# Reading a minibinder's interface with RimP

The target is the ribosome maturation factor RimP from Spirochaetota, or possibly one domain of it. Its binding site combines a helical face, an exposed strand and nearby loops.

Target sequence: MLATGIQTTSLFKEYEDLLDAMGLKLVEINRLDRGMTVSVNIVILAKDTEVNVDHCAKVYRLVYPRMELQLAERDLQLEVSTPGLQRNLKDVYEFTLFVGKRVRVYDTTKEAWLSGIIQNSNDSSVTLSEVFIDDDKEMIETMVVEFASIQKAKLDYRWEDNSHGN

Starting binder, 87 residues: MARLSDFRLLPDIEVDEDGRLVVEMEVNGNVRYRAVLEPPEDDVDVRVSSRKKGDGYELRVKYENKKSSITDRVFSLEDLEELEEEE

Folding the sequences together gives this model.
Amino acid sequence: MLATGIQTTSLFKEYEDLLDAMGLKLVEINRLDRGMTVSVNIVILAKDTEVNVDHCAKVYRLVYPRMELQLAERDLQLEVSTPGLQRNLKDVYEFTLFVGKRVRVYDTTKEAWLSGIIQNSNDSSVTLSEVFIDDDKEMIETMVVEFASIQKAKLDYRWEDNSHGN
Amino acid sequence: MARLSDFRLLPDIEVDEDGRLVVEMEVNGNVRYRAVLEPPEDDVDVRVSSRKKGDGYELRVKYENKKSSITDRVFSLEDLEELEEEE
Repeated sequence: MLATGIQTTSLFKEYEDLLDAMGLKLVEINRLDRGMTVSVNIVILAKDTEVNVDHCAKVYRLVYPRMELQLAERDLQLEVSTPGLQRNLKDVYEFTLFVGKRVRVYDTTKEAWLSGIIQNSNDSSVTLSEVFIDDDKEMIETMVVEFASIQKAKLDYRWEDNSHGN
Repeated sequence: MARLSDFRLLPDIEVDEDGRLVVEMEVNGNVRYRAVLEPPEDDVDVRVSSRKKGDGYELRVKYENKKSSITDRVFSLEDLEELEEEE
């Protein structure tokens, strides 16, 4: 089951605002204090372009000194990354971040995998287009999937499609 | 002359106009280390991470796809201590 409400935490809101000023979207931020070490990982998207190493480098350069000043003698371990071409979505909020991308969701009611393009989402459901069920070749134009029925969701990046010049 | 242990600097990273990742280390305003990583031609996942190691820092840059890392480079202040201290 996917989580809910990641966007409402104070840590997420702070860094979401920071990245928004840079033309970026925050997907995930986690902080784990382990004694003298603080581990932070940040996953980002770009608003208007494909996220790449330049975006990660800029976020890294901005965030590292900001956090280091707050940690006194503790060591910072910082990671900034792209979401992953085949990311397993962790929170239903992420459906709003990946509009336009194809996703595979496991629907527990249908007991099937659904592959579709994310069109929009609301508080309880996501709307998919160009939907395929399991290995069925017939396309369903539109399907609304309730979050409560989603066990897993993963970006459906297909290497074969992109290795042929796309 | 200044010793590397007196300056616990994290490598700077920037992307140039060709999309290459440039990693630099500076001590007292002088560039002591510079490396350039070529961008991969295919779609990849990117990770940029750092951690403190010993008296210095370790920066790691990975370009990955589903098979394995295409590029996995580690830069550390210990590597910089192996550089000549020419005056």

Every structure and binding outcome here comes from prediction, and nothing is measured. Each step mutates the reference, meaning the best binder so far, and mutations carry forward only when they improve it.

## Step 1: Arginine in place of Lys52

Q: Does it matter which positive side chain occupies this spot on binder strand 4?

A: The mutation is predicted to be neutral. Arginine keeps lysine's packing and salt bridge with target Asp75.

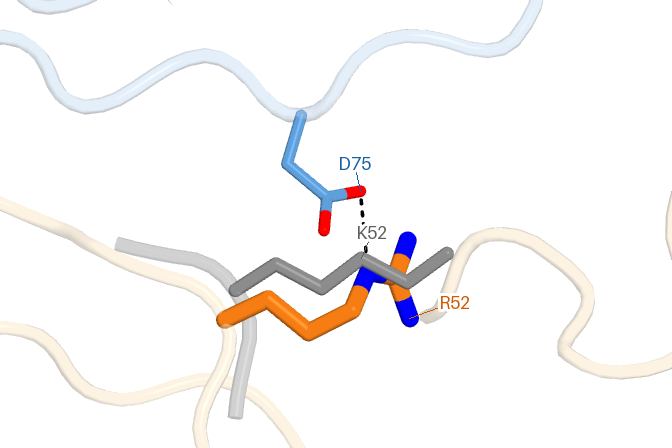
Arginine (orange) in place of Lys52 (gray), with target Asp75 (blue). The close-ups each come from a single predicted structure, whose polar contacts are dashed; only those that persist from model to model count as bonds in the text.

## Step 2: Phenylalanine in place of Leu10, isoleucine in place of Leu21, arginine in place of Asp45

Q: What follows from two hydrophobic swaps and a charge reversal?

A: The modelled interaction gets weaker. In the reference, binder Leu10 meets target Tyr64, binder Leu21 meets target Val53, and binder Asp45 hydrogen-bonds to the target's Leu85 backbone. The variant cannot be placed reliably, and no single mutation can be blamed.

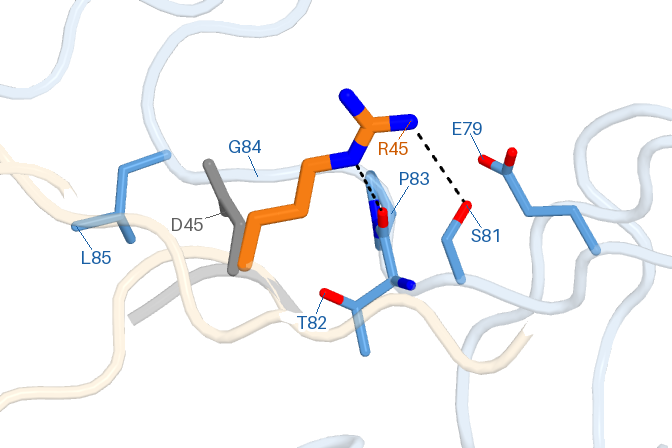
Arginine in place of Asp45, with target Glu79, Gly84 and Leu85.

## Step 3: Threonine in place of Val15

Q: How does a hydroxyl fare on binder strand 1?

A: The modelled interaction is about unchanged. Valine rests against target Val53 and Asp54, whereas the similarly sized threonine only grazes them. Binder Lys66 also loses contact with target Trp159, at no evident cost.

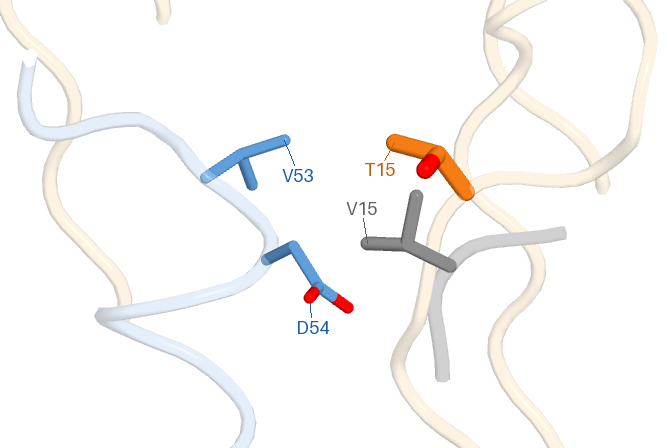
Threonine in place of Val15, with target Val53 and Asp54.

## Step 4: Leucine in place of Glu14

Q: What happens when an acid on strand 1 becomes hydrophobic?

A: The predicted effect is neutral. Glutamate's salt bridge with target Arg61 gives way to a glancing contact, suggesting that this charge pair contributes little.

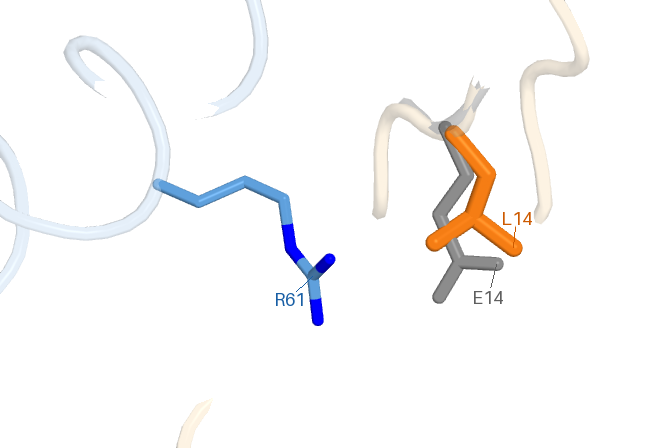
Leucine in place of Glu14, with target Arg61.

## Step 5: Methionine in place of Leu21, threonine in place of Val48, glutamate in place of Tyr57

Q: How do these mutations on three binder strands combine?

A: They are predicted to be deleterious. The original residues contact target Val53, Tyr60 and Tyr64, respectively, and binder Tyr57 hydrogen-bonds to target Glu68. No dependable complex emerges, perhaps because added polarity suits this largely hydrophobic face poorly.

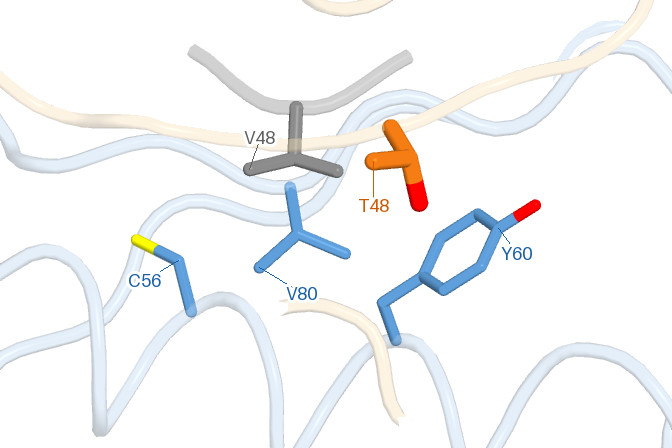
Threonine in place of Val48, overlaid on the reference pose, with target Cys56, Tyr60 and Val80.

## Step 6: Valine in place of Ile13, arginine in place of Lys52, valine in place of Glu85

Q: What if two new valines accompany the mutation from step 1?

A: The modelled interaction weakens, and the binder's placement becomes uncertain. Binder Arg52 is neutral alone, and binder Glu85 has no lasting target contact. Suspicion therefore falls, without proof, on shortening binder Ile13, which nestles against target Ala57, Tyr60 and Arg61.

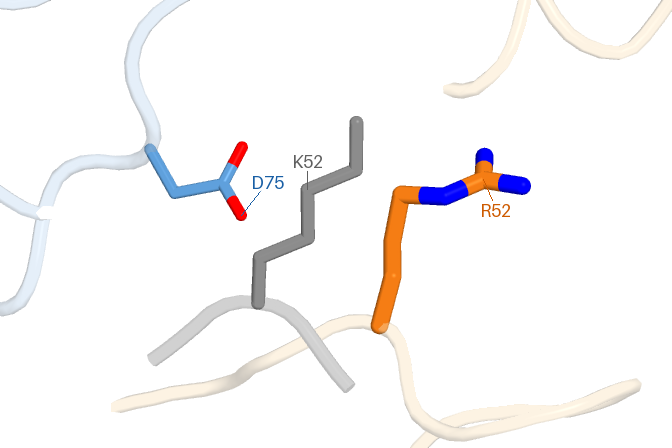
Arginine in place of Lys52, overlaid on the reference pose, with target Asp75.

## Step 7: Lysine in place of Arg47

Q: How does lysine compare with arginine here on strand 4?

A: The swap is predicted to be neutral. Lysine keeps the contact with target Ser81 but loses the packing and salt bridge with target Glu79, which appear dispensable.

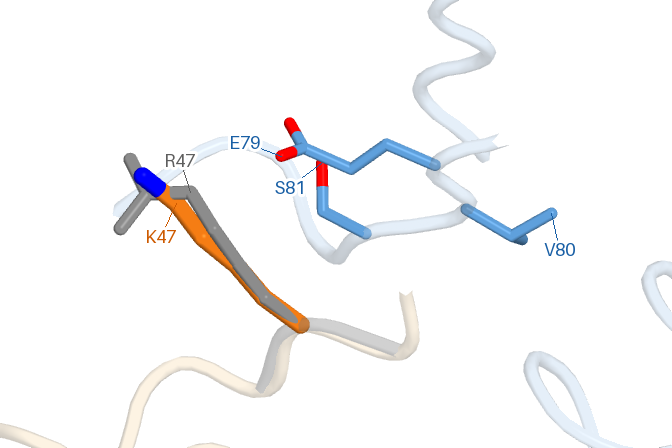
Lysine in place of Arg47, with target Glu79, Val80 and Ser81.

## Step 8: Lysine in place of Leu21

Q: What does a positive charge do on binder strand 2?

A: It is predicted to be deleterious. Leucine lies against target Val53, while the lysine variant finds no convincing bound arrangement. Putting a charge against a hydrophobic partner is probably costly.

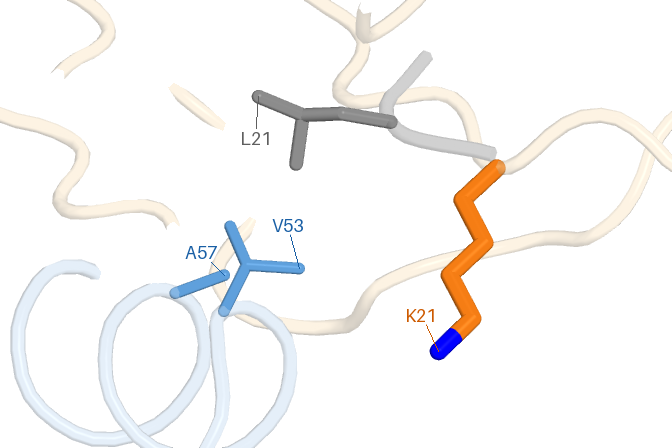
Lysine in place of Leu21, overlaid on the reference pose, with target Val53 and Ala57.

## Step 9: Leucine in place of Val48, tyrosine in place of Lys66, glycine in place of Ser68

Q: What comes of enlarging two side chains and removing another?

A: The modelled interaction gets much stronger, and this variant becomes the reference. Binder Leu48 keeps the backbone hydrogen bond with target Val80 but packs against target Cys56 and Ala57 instead of Tyr60, which binder Leu59 also stops touching.

In a binder loop, Tyr66 retains the contact with target Trp159 and adds target Tyr157. Binder position 68 makes no persistent target contact before or after. Better hydrophobic and aromatic packing is a plausible explanation, but the mutations' contributions cannot be separated.

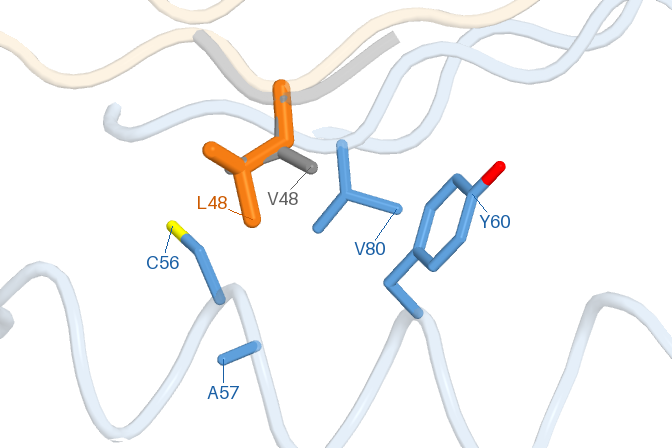
Leucine in place of Val48, with target Cys56, Ala57, Tyr60 and Val80.

## Step 10: Tryptophan in place of Leu48

Q: What if this side chain grows larger still?

A: The mutation is predicted to be strongly deleterious, leaving no trustworthy pose. The space leucine occupies beside target Cys56 and Ala57 is probably too small for a double ring.

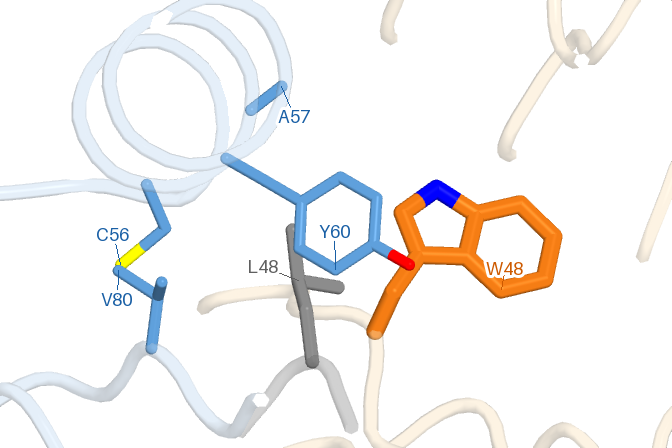
Tryptophan in place of Leu48, overlaid on the reference pose, with target Cys56, Ala57, Tyr60 and Val80.

## Step 11: Phenylalanine in place of Tyr63

Q: Does this hydroxyl on binder strand 5 matter?

A: Removing it is predicted to be neutral. Either ring sits against target Val53, so the ring alone seems sufficient.

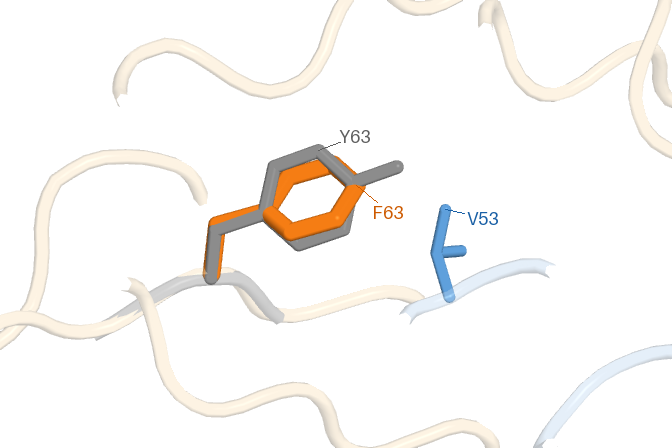
Phenylalanine in place of Tyr63, with target Val53.

## Step 12: Glutamate in place of Ala2, aspartate in place of Glu14, glutamate in place of Leu48

Q: How does the binder respond to these acidic replacements?

A: The modelled interaction gets much weaker, with no reliable placement. Binder Ala2 has no stable target contact, and binder Glu14's bridge to target Arg61 looks expendable in step 4. Burying a charge at binder position 48, beside target Cys56 and Ala57, is the likeliest cause, though it is not tested alone.

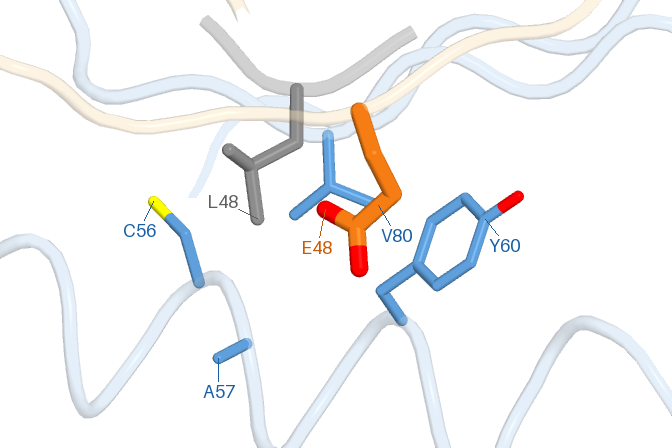
Glutamate in place of Leu48, overlaid on the reference pose, with target Cys56, Ala57, Tyr60 and Val80.

## Step 13: Valine in place of Leu4, proline in place of Val46, leucine in place of Lys52

Q: What do one helix mutation and two on strand 4 do together?

A: They are predicted to be strongly deleterious, and the pose becomes uncertain. Binder Val46 touches target Val53 and Cys56 and pairs with the backbone of target Thr82. Proline lacks an amide hydrogen and may disrupt that pairing. However, binder Leu52 also cannot form a salt bridge with target Asp75, and binder Leu4, though outside the steady interface, could matter for folding.

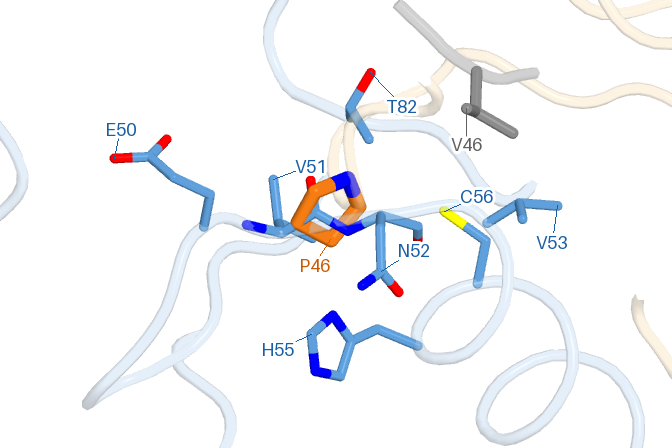
Proline in place of Val46, overlaid on the reference pose, with target Val53, Cys56 and Thr82.

## Step 14: Glutamate in place of Pro11

Q: What happens when a loop proline becomes an acid?

A: The modelled interaction becomes much weaker. Proline only brushes target Tyr60, and glutamate makes no sustained contact. Yet binder Leu10 loses target Tyr64, and binder Glu14 loses target Arg61, suggesting that the rigid proline holds its neighbours in position.

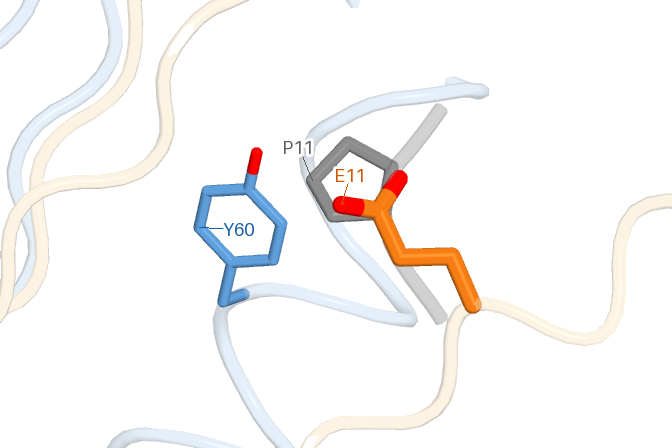
Glutamate in place of Pro11, with target Tyr60.

## Step 15: Valine in place of Ser50

Q: What happens when a small polar residue on strand 4 becomes hydrophobic?

A: The mutation is predicted to be strongly beneficial and joins the reference. Valine gives up serine's hydrogen bond to target Tyr60 but packs against both that ring and target Tyr64, keeping the backbone bond with target Leu78. Its branched, strand-favoring shape probably suits this aromatic patch.

Target Tyr60 now hydrogen-bonds to the backbone of binder Pro11. Elsewhere, binder Asp43 gains packing with target Tyr157, binder Ser49 trades packing for a hydrogen bond with target Glu79, and binder Glu14 loses its packing against target Arg61.

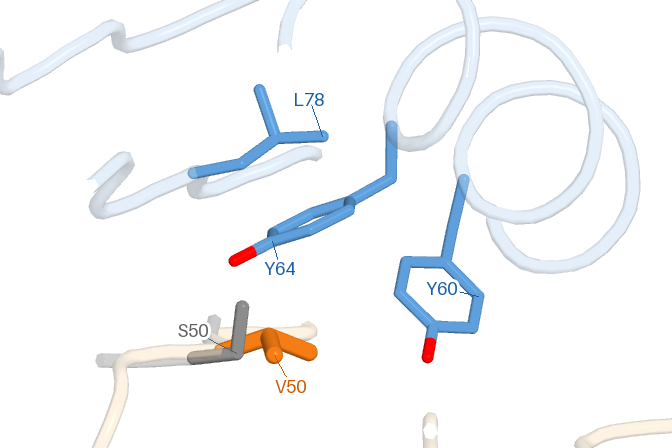
Valine in place of Ser50, with target Tyr60, Tyr64 and Leu78.

## Step 16: Asparagine in place of Asp45

Q: Does this negative charge on strand 4 matter?

A: The modelled interaction stays about the same. Asparagine still touches target Gly84 but loses the packing with target Leu85 and the hydrogen bonds to both backbones. The contacts do not explain why this costs so little.

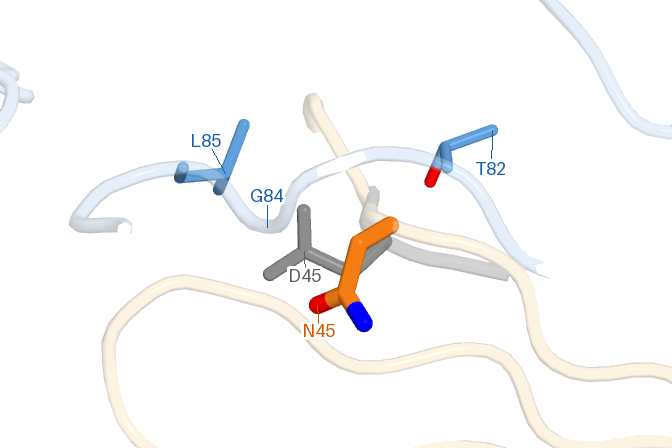
Asparagine in place of Asp45, with target Thr82, Gly84 and Leu85.

## What RimP wants from a binder

The best design carries Leu48, Tyr66 and Gly68 from step 9 and Val50 from step 15. Its interface is confidently modelled, and its predicted interaction is much stronger than the starting binder's.

Final sequence: MARLSDFRLLPDIEVDEDGRLVVEMEVNGNVRYRAVLEPPEDDVDVRLSVRKKGDGYELRVKYENYKGSITDRVFSLEDLEELEEEE

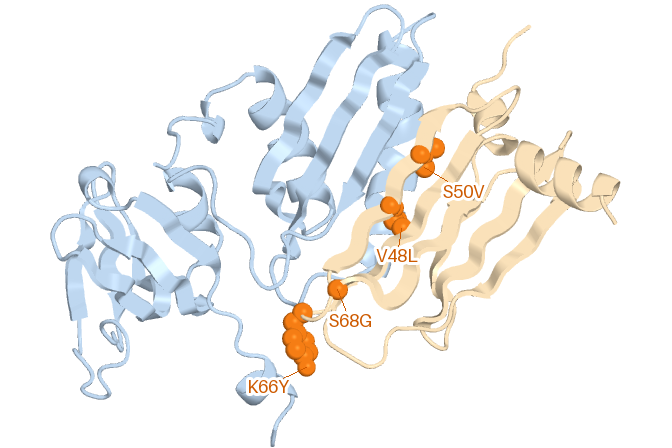
The final complex, with the target pale blue, the binder pale orange and side chains that differ from the start as orange spheres.

The predictions favor a binder strand whose positions 46, 48 and 50 pair with the backbone of target Thr82, Val80 and Leu78 while presenting modest hydrophobic side chains (valine, leucine and valine) to the target's helical face. Binder Leu10, Ile13, Leu21, Tyr57 and an aromatic ring at 63 extend that cover from target Val53 to Tyr64. Binder Pro11 appears to brace its loop, and binder Tyr66 rests against target Trp159.

The salt bridges from binder positions 14 and 47 each seem optional. The predictions argue against tryptophan at binder position 48, lysine at 21 and glutamate at 11. Less certainly, because the evidence comes from combined mutations, they also discourage polarity at 48 and proline at 46.